# Redesigning a minibinder for a BppU N-terminal domain-containing protein

The starting design is a 91-residue minibinder that lays its ninth strand alongside a strand of its target, a BppU N-terminal domain-containing protein from Negativicutes. All structures and binding effects here are computed predictions rather than laboratory measurements.

Target sequence: MLRVKNNEIYLTRGDTASFTLDIVDDTRAKYEITDEDQILFTVKRSTSDTAVILQKAVVDKTITIKPAETADLPYGTYYYDVQLSRPDGFVATVITPSPFTICEEVTF

Starting design: SSYSFYYEEDGNYLLFEDDNGVRVVEYADDVVDVYPSEDAEPIRLYAGESANVYLPESDEWLFVSISRDGRYTYVILQIGNVVTIIIRLRR

In silico complex, binder last:
């Protein structure tokens, strides 16, 4: 089971999850992700930890979390963010640190 | 999957549409209208709100939510285990 609300992710451990990310600008010009942009999805145990639990680069606007990538994680709440960086040195955290909760199989 | 995405000069984004006229439209002022069928009145969502809409062609439910954090507005579209997060930078 995968559920996302208010950027809080709940994922049953061992389930496949697929996320598509579209980034837009509300000015008159469309923001378009190019092949030169790097978008990283990063999970840590807490926002202050240096150890990365899981990190995925976004490819074709999509992240897939595979069963094996969570199978050995203890149940509980971790934290993720999504960061965009560009070759000119521009960096933006487009999703600020938010809960990423690994659940055993339970109905929500 | 009938996800479509464009920006119109009137500030509208058509984020989702199916063959039965289920539509999700985002406006520039951080409001989403969810049309549960072609002729229905929309369900209007403000930041922090969500709705579930039945998709008769696929026998699935579309979950729609809108939220805000700082300069970003997030619209979430979910069908089953497939999630689309539309991230809009506010100026």
């Amino acid at each position: 089971m995968l559920r996302v609300k208010n950027n809080e992710i709940y994922l049953t451990r061992g389930d496949t999850a697929s996320f598509t990310l579209d980034i837009v600008d509300d000015t008159r010009a469309k923001y378009e992700i190019t092949d030169e942009d790097q978008i990283l999805f990063t999970v840590k145990r807490s926002t202050s930890d240096t150890a990365v639990i899981l990190q995925k680069a976004v490819v074709d606007k999509t992240i897939t979390i595979k069963p094996a990538e969570t199978a050995d994680l203890p149940y509980g709440t971790y934290y993720y963010d999504v960061q965009l960086s560009r070759p000119d040195g521009f960096v933006a955290t487009v999703i600020t640190p938010s809960p990423f909760t690994i659940c055993e199989e339970v109905t929500f | 999957s009938s996800y479509s995405f464009y920006y119109e000069e009137d500030g509208n984004y058509l984020l989702f549409e199916d063959d039965n006229g289920v539509r999700v439209v985002e406006y520039a002022d951080d409001v989403v209208d969810v049309y549960p069928s072609e002729d229905a009145e929309p369900i209007r969502l403000y930041a922090g709100e969500s709705a579930n809409v039945y998709l008769p062609e696929s026998d699935e439910w579309l979950f729609v939510s809108i939220s805000r954090d700082g300069r970003y507005t997030y619209v979430i579209l979910q069908i089953g285990n497939v999630v689309t997060i539309i991230i809009r930078l506010r100026r």

Binder residues Val83, Ile85, Ile87 and Leu89 form a ladder of backbone hydrogen bonds with the target from Ser18 to Asp26. On the binder's neighbouring eighth strand, Tyr72 and Tyr74 rest against target Val94. Every substitution below is made in the binder and judged against the working design, the best one so far.

Step 1. Q: Binder Ala28, in a loop, has no steady target contact, while Val83 touches target Leu2, Val4 and Phe19. Is A28D+V83A likely to reinforce the interaction? A: Yes, it is predicted to, and this becomes the working design. Ala83 keeps the backbone bonds but sheds the packing, and Asp28 finds no steady partner. Binder Val82 gains target Ser18, while binder Arg91 loses a salt bridge to target Asp25. These contacts do not readily explain the gain.

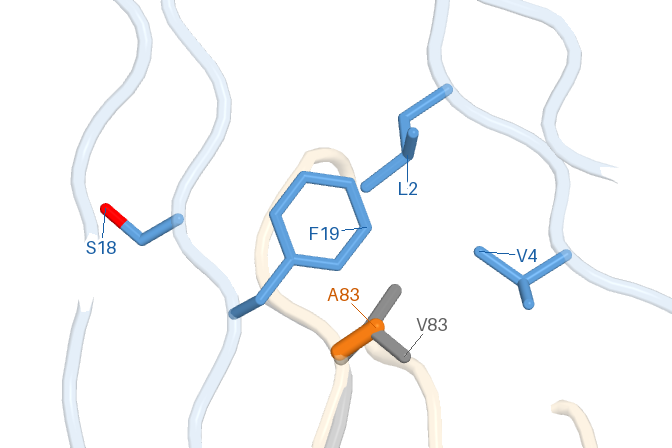
V83A, with the old side chain gray, the new one orange, and target Leu2, Val4, Ser18 and Phe19 blue. These views use one predicted model apiece and draw its polar contacts as dashes; the description keeps to bonds found in a majority of the models.

Step 2. Q: Binder Ala83 pairs through its backbone with target Ser18 and Thr20, as Leu89 does with target Val24 and Asp26. Does the binder attach better after A83V+L89R? A: No, it is predicted to attach less well. Val83 recovers its packing and Arg89 keeps the pairing, but binder Ser67 and Asn81 lose contacts. The extra packing may come at its neighbours' expense, though either substitution could be responsible.

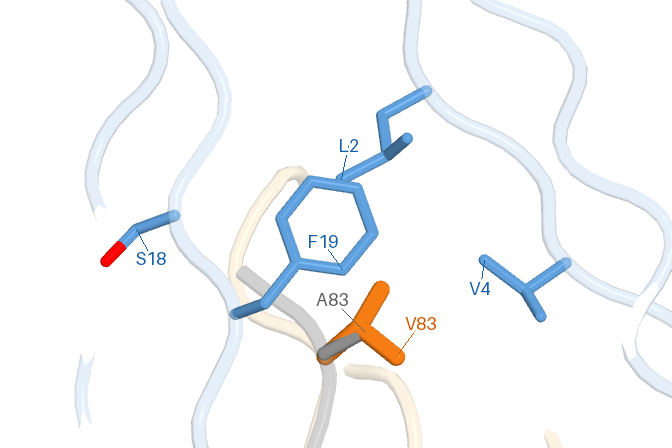
A83V beside target Leu2, Val4, Ser18 and Phe19.

Step 3. Q: Binder Tyr72 leans on target Val94. Is Y72L deleterious to binding? A: Yes, the predicted loss is large. Leu72 still touches the same valine, so the contacts reveal little. A broad aromatic ring may cover this surface better than a branched side chain.

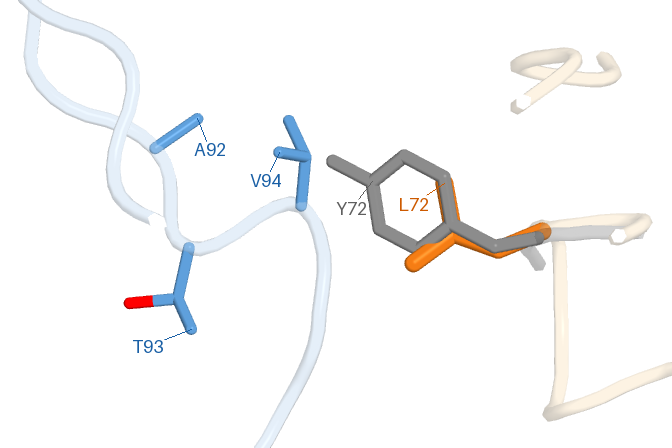
Y72L beside target Ala92, Thr93 and Val94.

Step 4. Q: Binder Ser50, on strand six, grazes target Lys5, and Tyr72 meets target Val94. Will S50E+Y72L let the binder engage more strongly? A: No, weaker engagement is expected. Glu50 forms a salt bridge with target Lys5, and Leu72 stays on the valine. The loss is smaller than with Y72L alone, suggesting that the charge pair offsets some of the damage.

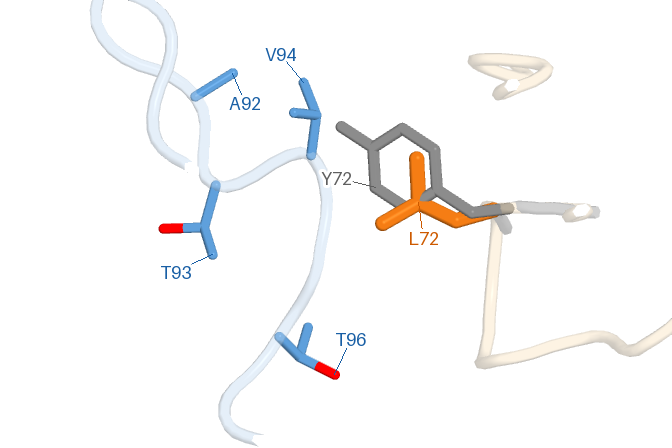
Y72L with target Ala92, Thr93, Val94 and Thr96.

Step 5. Q: Binder Val82 touches target Ser18, while Ile85 lies against target Leu21. Is V82E+I85D likely to reinforce the interaction? A: No, it is predicted to undermine it severely. No reliable bound arrangement emerges. Burying aspartate in a hydrophobic site is a plausible cause, although Glu82 may contribute.

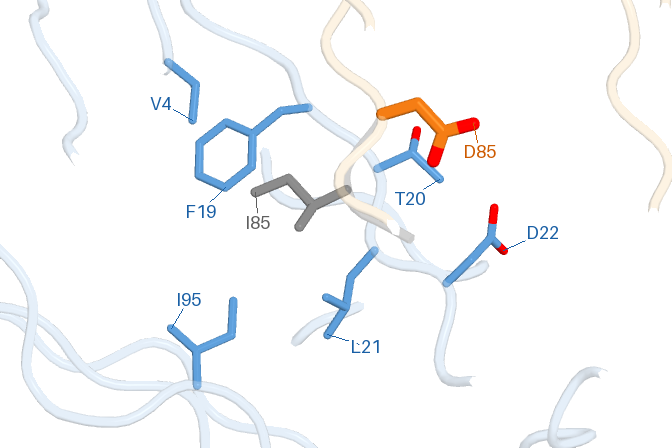
I85D among target Val4, Phe19, Thr20, Leu21, Asp22 and Ile95.

Step 6. Q: Binder Ile87 nestles among target Ile23, Val94 and Ile95. Does the binder attach better after I87K? A: No, predicted attachment is far poorer. The binder cannot be placed with confidence, probably because these hydrocarbon side chains offer nothing to compensate for pulling lysine's charge out of water.

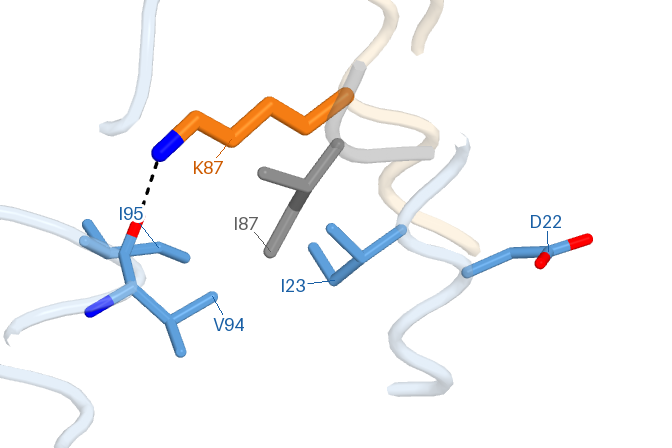
I87K near target Asp22, Ile23, Val94 and Ile95.

Step 7. Q: Binder Tyr74 contacts target Asn7, Val94 and Ile95, and hydrogen-bonds to that valine's backbone. Is Y74F deleterious? A: Yes, it is computed to be very harmful, leaving the bound position uncertain. Phenylalanine lacks only tyrosine's hydroxyl, which points to the hydrogen bond as an important anchor.

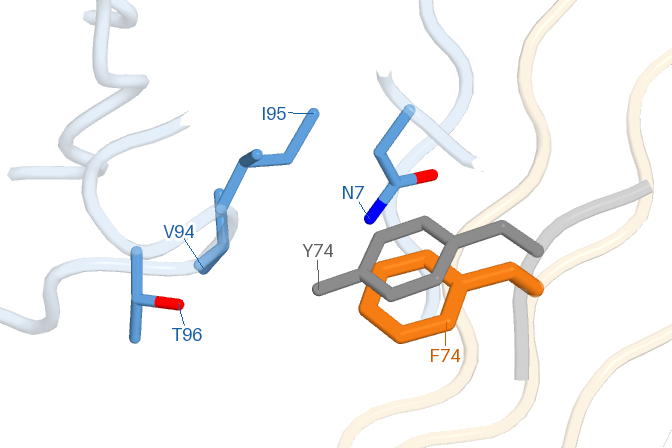
Y74F with target Asn7, Val94, Ile95 and Thr96.

Step 8. Q: Binder Arg88, on the pairing strand, lies against target Asp26. Will R88L let the binder engage more strongly? A: No, less strongly, by prediction. Leu88 touches target Val24 instead. That hydrophobic contact may be too modest to repay the loss of a positive charge near the aspartate.

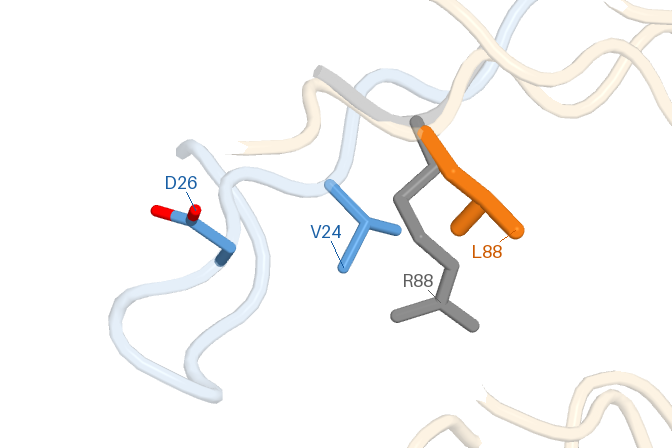
R88L beside target Val24 and Asp26.

Step 9. Q: Binder Val82 begins the pairing strand, against target Ser18. Is V82T likely to reinforce the interaction? A: No, the modelled interaction is undermined. Thr82 only skims target Leu2 and Ser18. Threonine resembles valine in shape, so trading a methyl for a water-loving hydroxyl probably loosens the packing.

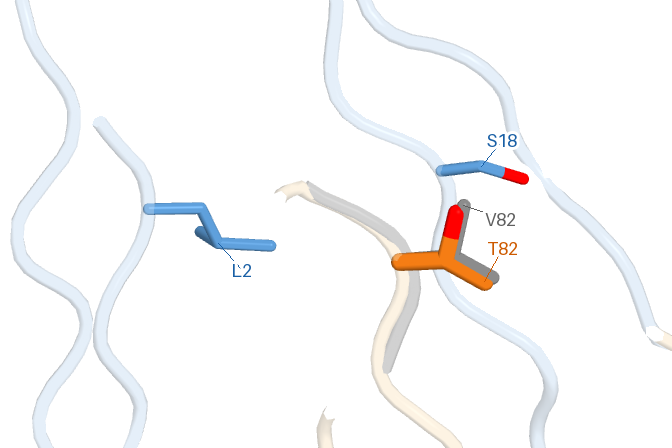
V82T beside target Leu2 and Ser18.

Step 10. Q: Binder Asn52, on strand six, brushes target Arg3, and Ser67, on strand seven, touches target Asn6. Does the binder attach better after N52W+S67L? A: No, it is expected to attach less well. Leu67 reaches target Asn6 and Asn7, while Trp52 still hardly meets the arginine. Hydrophobic bulk may be a poor match for this polar patch.

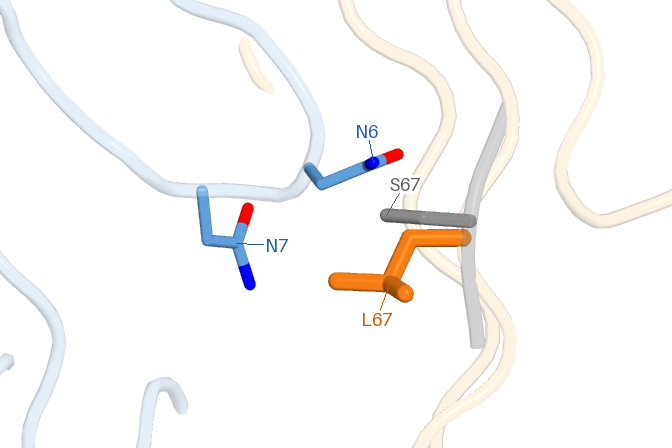
S67L next to target Asn6 and Asn7.

Step 11. Q: Binder Ile86 makes only glancing contact with target Asp22 and Val24. Is I86K deleterious? A: Yes, the predicted harm is large, and no dependable complex results. Such faint contacts do not explain this. Isoleucine favors strand geometry, so it may help hold the binder's pairing edge in shape.

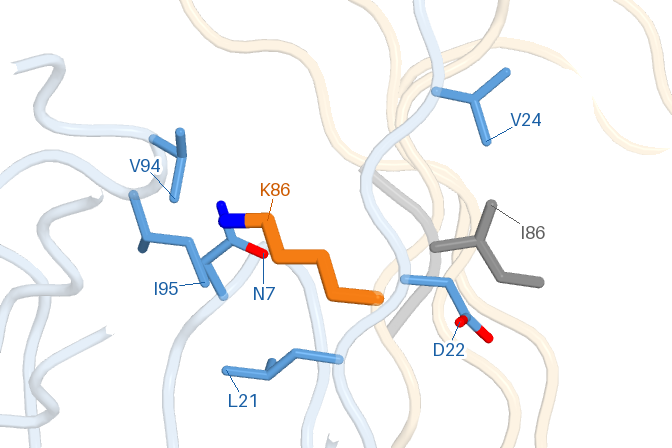
I86K overlaid on the earlier design's pose, with target Asn7, Leu21, Asp22, Val24, Val94 and Ile95.

Step 12. Q: Binder Thr84 rests on target Thr20, and the terminal Arg91 just reaches target Asp26. Will T84Y+R91Y let the binder engage more strongly? A: No, computed engagement is weaker. Tyr84 keeps target Thr20, Tyr91 meets target Thr27, and new hydrogen bonds appear elsewhere. The contacts leave the loss unexplained.

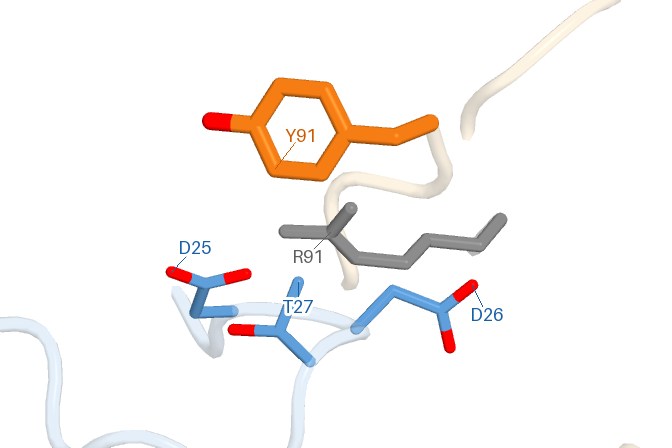
R91Y near target Asp25, Asp26 and Thr27.

Step 13. Q: Binder Ala83 pairs with target Ser18 and Thr20, and binder Thr84 touches the latter. Is A83T+T84S likely to reinforce the interaction? A: No, it is predicted to undermine it. Thr83 reaches target Val4, but Ser84 nearly loses its partner, and binder Ser67 and Val82 lose packing. As in step 2, enlarging position 83 may unsettle other contacts, though the smaller Ser84 could also matter.

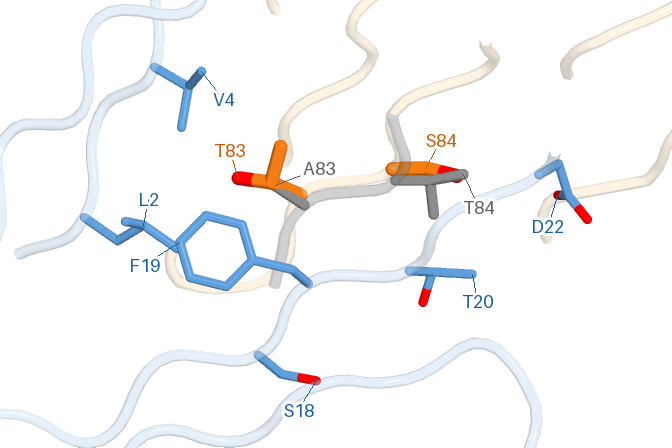
A83T+T84S with target Leu2, Val4, Ser18, Phe19, Thr20 and Asp22.

Step 14. Q: Binder Arg88 touches target Asp26, and Leu89 pairs with target Val24 and Asp26. Does the binder attach better after R88A+L89M? A: No, modelled attachment is poorer. Met89 keeps the pairing and adds target Ile23, but Ala88 scarcely reaches target Val24. Shortening position 88 may cost more than methionine adds.

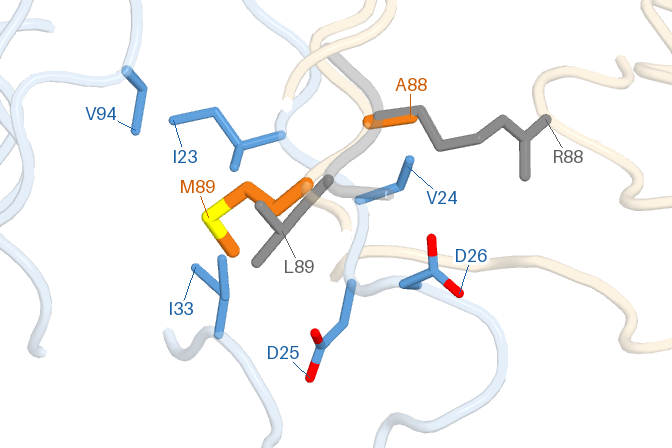
R88A+L89M with target Ile23, Val24, Asp25, Asp26, Ile33 and Val94.

Step 15. Q: Binder Tyr72 covers target Val94. Is Y72E deleterious? A: Yes, predicted binding falls sharply, with no trustworthy placement of the binder. A carboxylate is a poor partner for valine. Since leucine also fares badly, this site probably favors a ring over hydrophobicity alone.

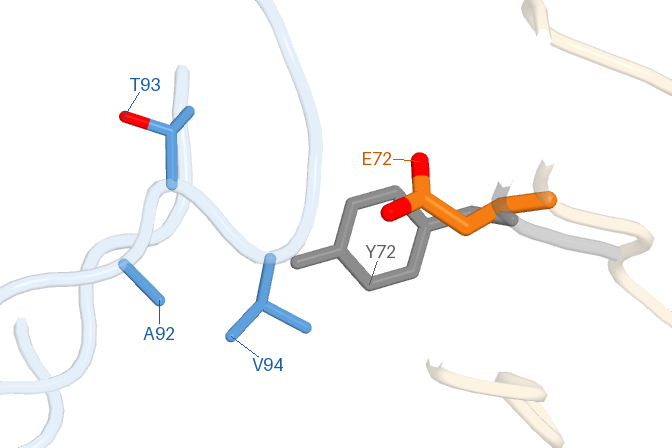
Y72E beside target Ala92, Thr93 and Val94.

Step 16. Q: Binder Thr84 and Ile85 touch target Thr20 and Leu21, respectively. Will T84H+I85W let the binder engage more strongly? A: Yes, stronger engagement is predicted, and both substitutions join the working design. His84 stays on target Thr20. Trp85 preserves the backbone pairing, contacts target Val4, Ile9, Phe19, Leu21 and Ile95, and hydrogen-bonds to target Asn7, although binder Ile87 slips off target Val94. Tryptophan plausibly fills a pocket that isoleucine leaves partly empty, but its effect cannot be separated from histidine's.

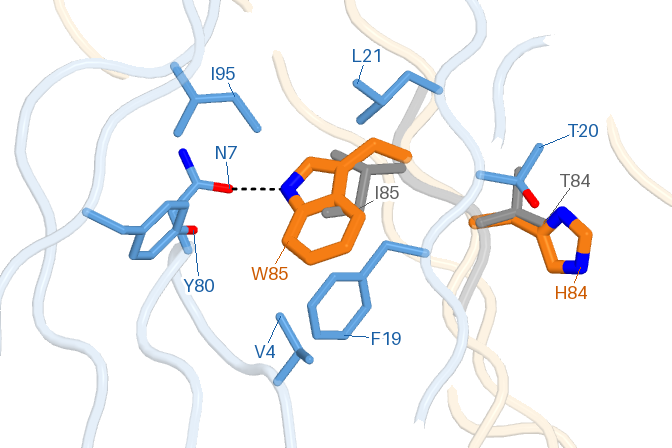
T84H+I85W among target Val4, Asn7, Phe19, Thr20, Leu21, Tyr80 and Ile95.

Step 17. Q: Binder Arg88 now rests on target Val24. Is R88F likely to reinforce the interaction? A: Yes, the predicted gain is large, and R88F is carried forward. Phe88 keeps target Val24, and binder Tyr13 joins it there. Binder Phe5 and Gly11 gain hydrogen bonds to target Lys30 and Arg28, while binder Leu89 loses its backbone bond to target Asp26. The ring may organize an aromatic cluster that leucine cannot, though step 8 starts from a different working design.

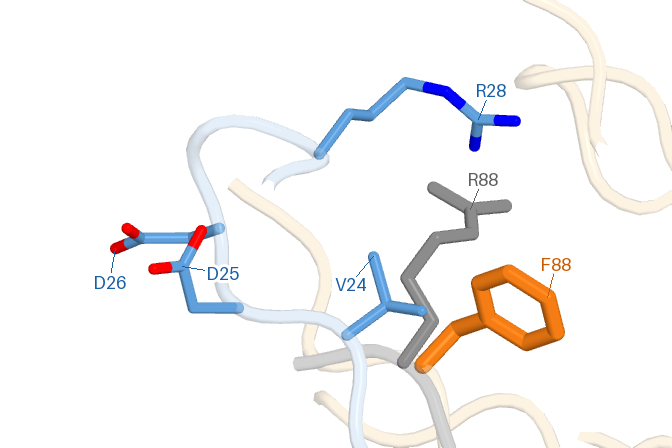
R88F near target Val24, Asp25, Asp26 and Arg28.

Step 18. Q: Binder Val82 touches target Ser18, and Ile87 again contacts target Ile23, Val94 and Ile95. Does the binder attach better after V82G+I87N? A: No, it is predicted to attach far less well. Gly82 retains little contact. Asn87 keeps the strand pairing and hydrogen-bonds to the backbone of target Val94, but loses the hydrophobic packing. That bond probably cannot replace the buried surface, and glycine may also loosen the strand.

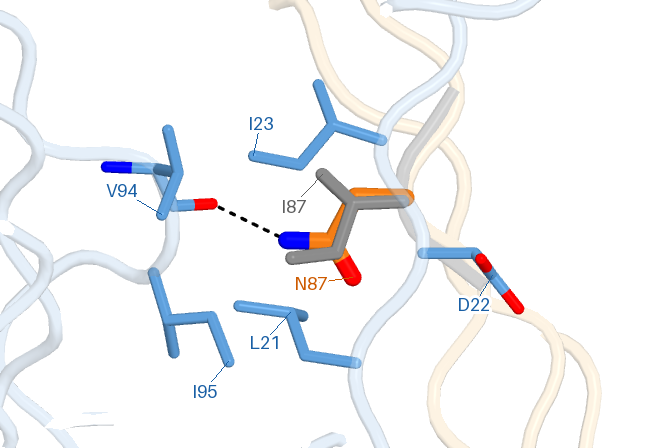
I87N among target Leu21, Asp22, Ile23, Val94 and Ile95.

Step 19. Q: Binder Asp69, on strand seven, hydrogen-bonds to target Thr96. Is D69N deleterious? A: Yes, computed binding weakens. Asn69 keeps the bond and others appear elsewhere, but the contacts gained in step 17 disappear. The negative charge may help position the binder, though the local contacts do not show how.

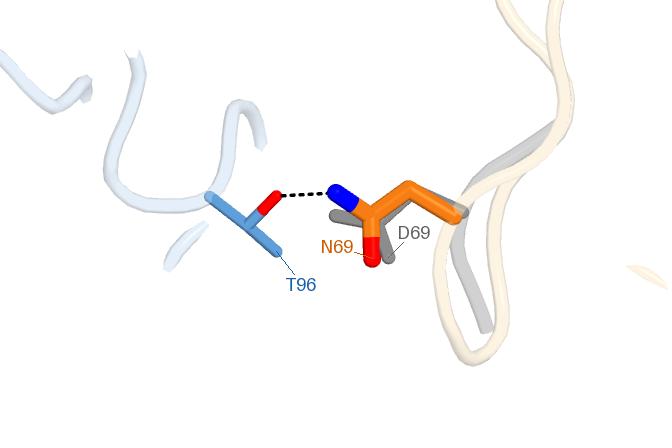
D69N beside target Thr96.

The best design overall comes from step 17 and carries A28D+V83A+T84H+I85W+R88F. It is predicted to bind far better than the starting design, with a confidently modelled interface.

Final design: SSYSFYYEEDGNYLLFEDDNGVRVVEYDDDVVDVYPSEDAEPIRLYAGESANVYLPESDEWLFVSISRDGRYTYVILQIGNVAHWIIFLRR

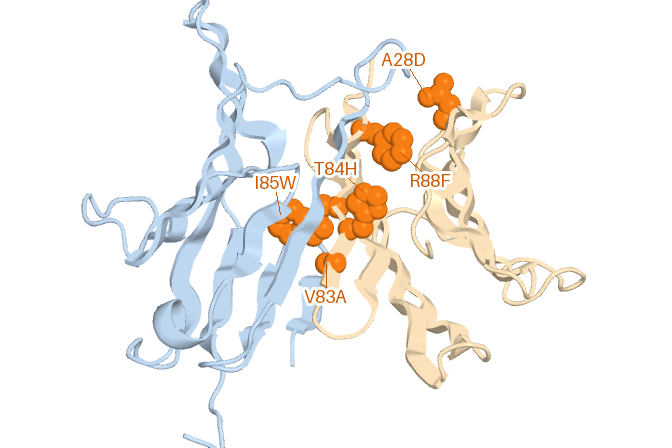
The final complex, with the target pale blue, the binder pale orange, and side chains that differ from the start as orange spheres.

For this target, the predictions favor a binder strand that pairs with target Ser18 through Val24 and supports those backbone bonds with hydrophobic packing. On the binder, that means a large aromatic at 85 for the pocket around target Phe19 and Leu21, isoleucine at 87, and phenylalanine at 88 over target Val24. Binder Val82 and Ile86 are worth keeping. A small Ala83 and His84 suit the best design, though they, like Trp85, enter only in paired substitutions.

Beside that strand, the predictions favor binder Tyr72 for its ring, Tyr74 with its hydroxyl, and aspartate at 69. Acidic partners for target Lys5 and Arg28 may also help: step 4 suggests the first, and binder Glu26 and Asp28 form salt bridges with the second in the final model. The predictions argue against charges at binder positions 72 and 85 through 87, polar replacements for packed hydrophobic residues, and greasy bulk facing the target's polar patch around Asn6, even where it adds contacts.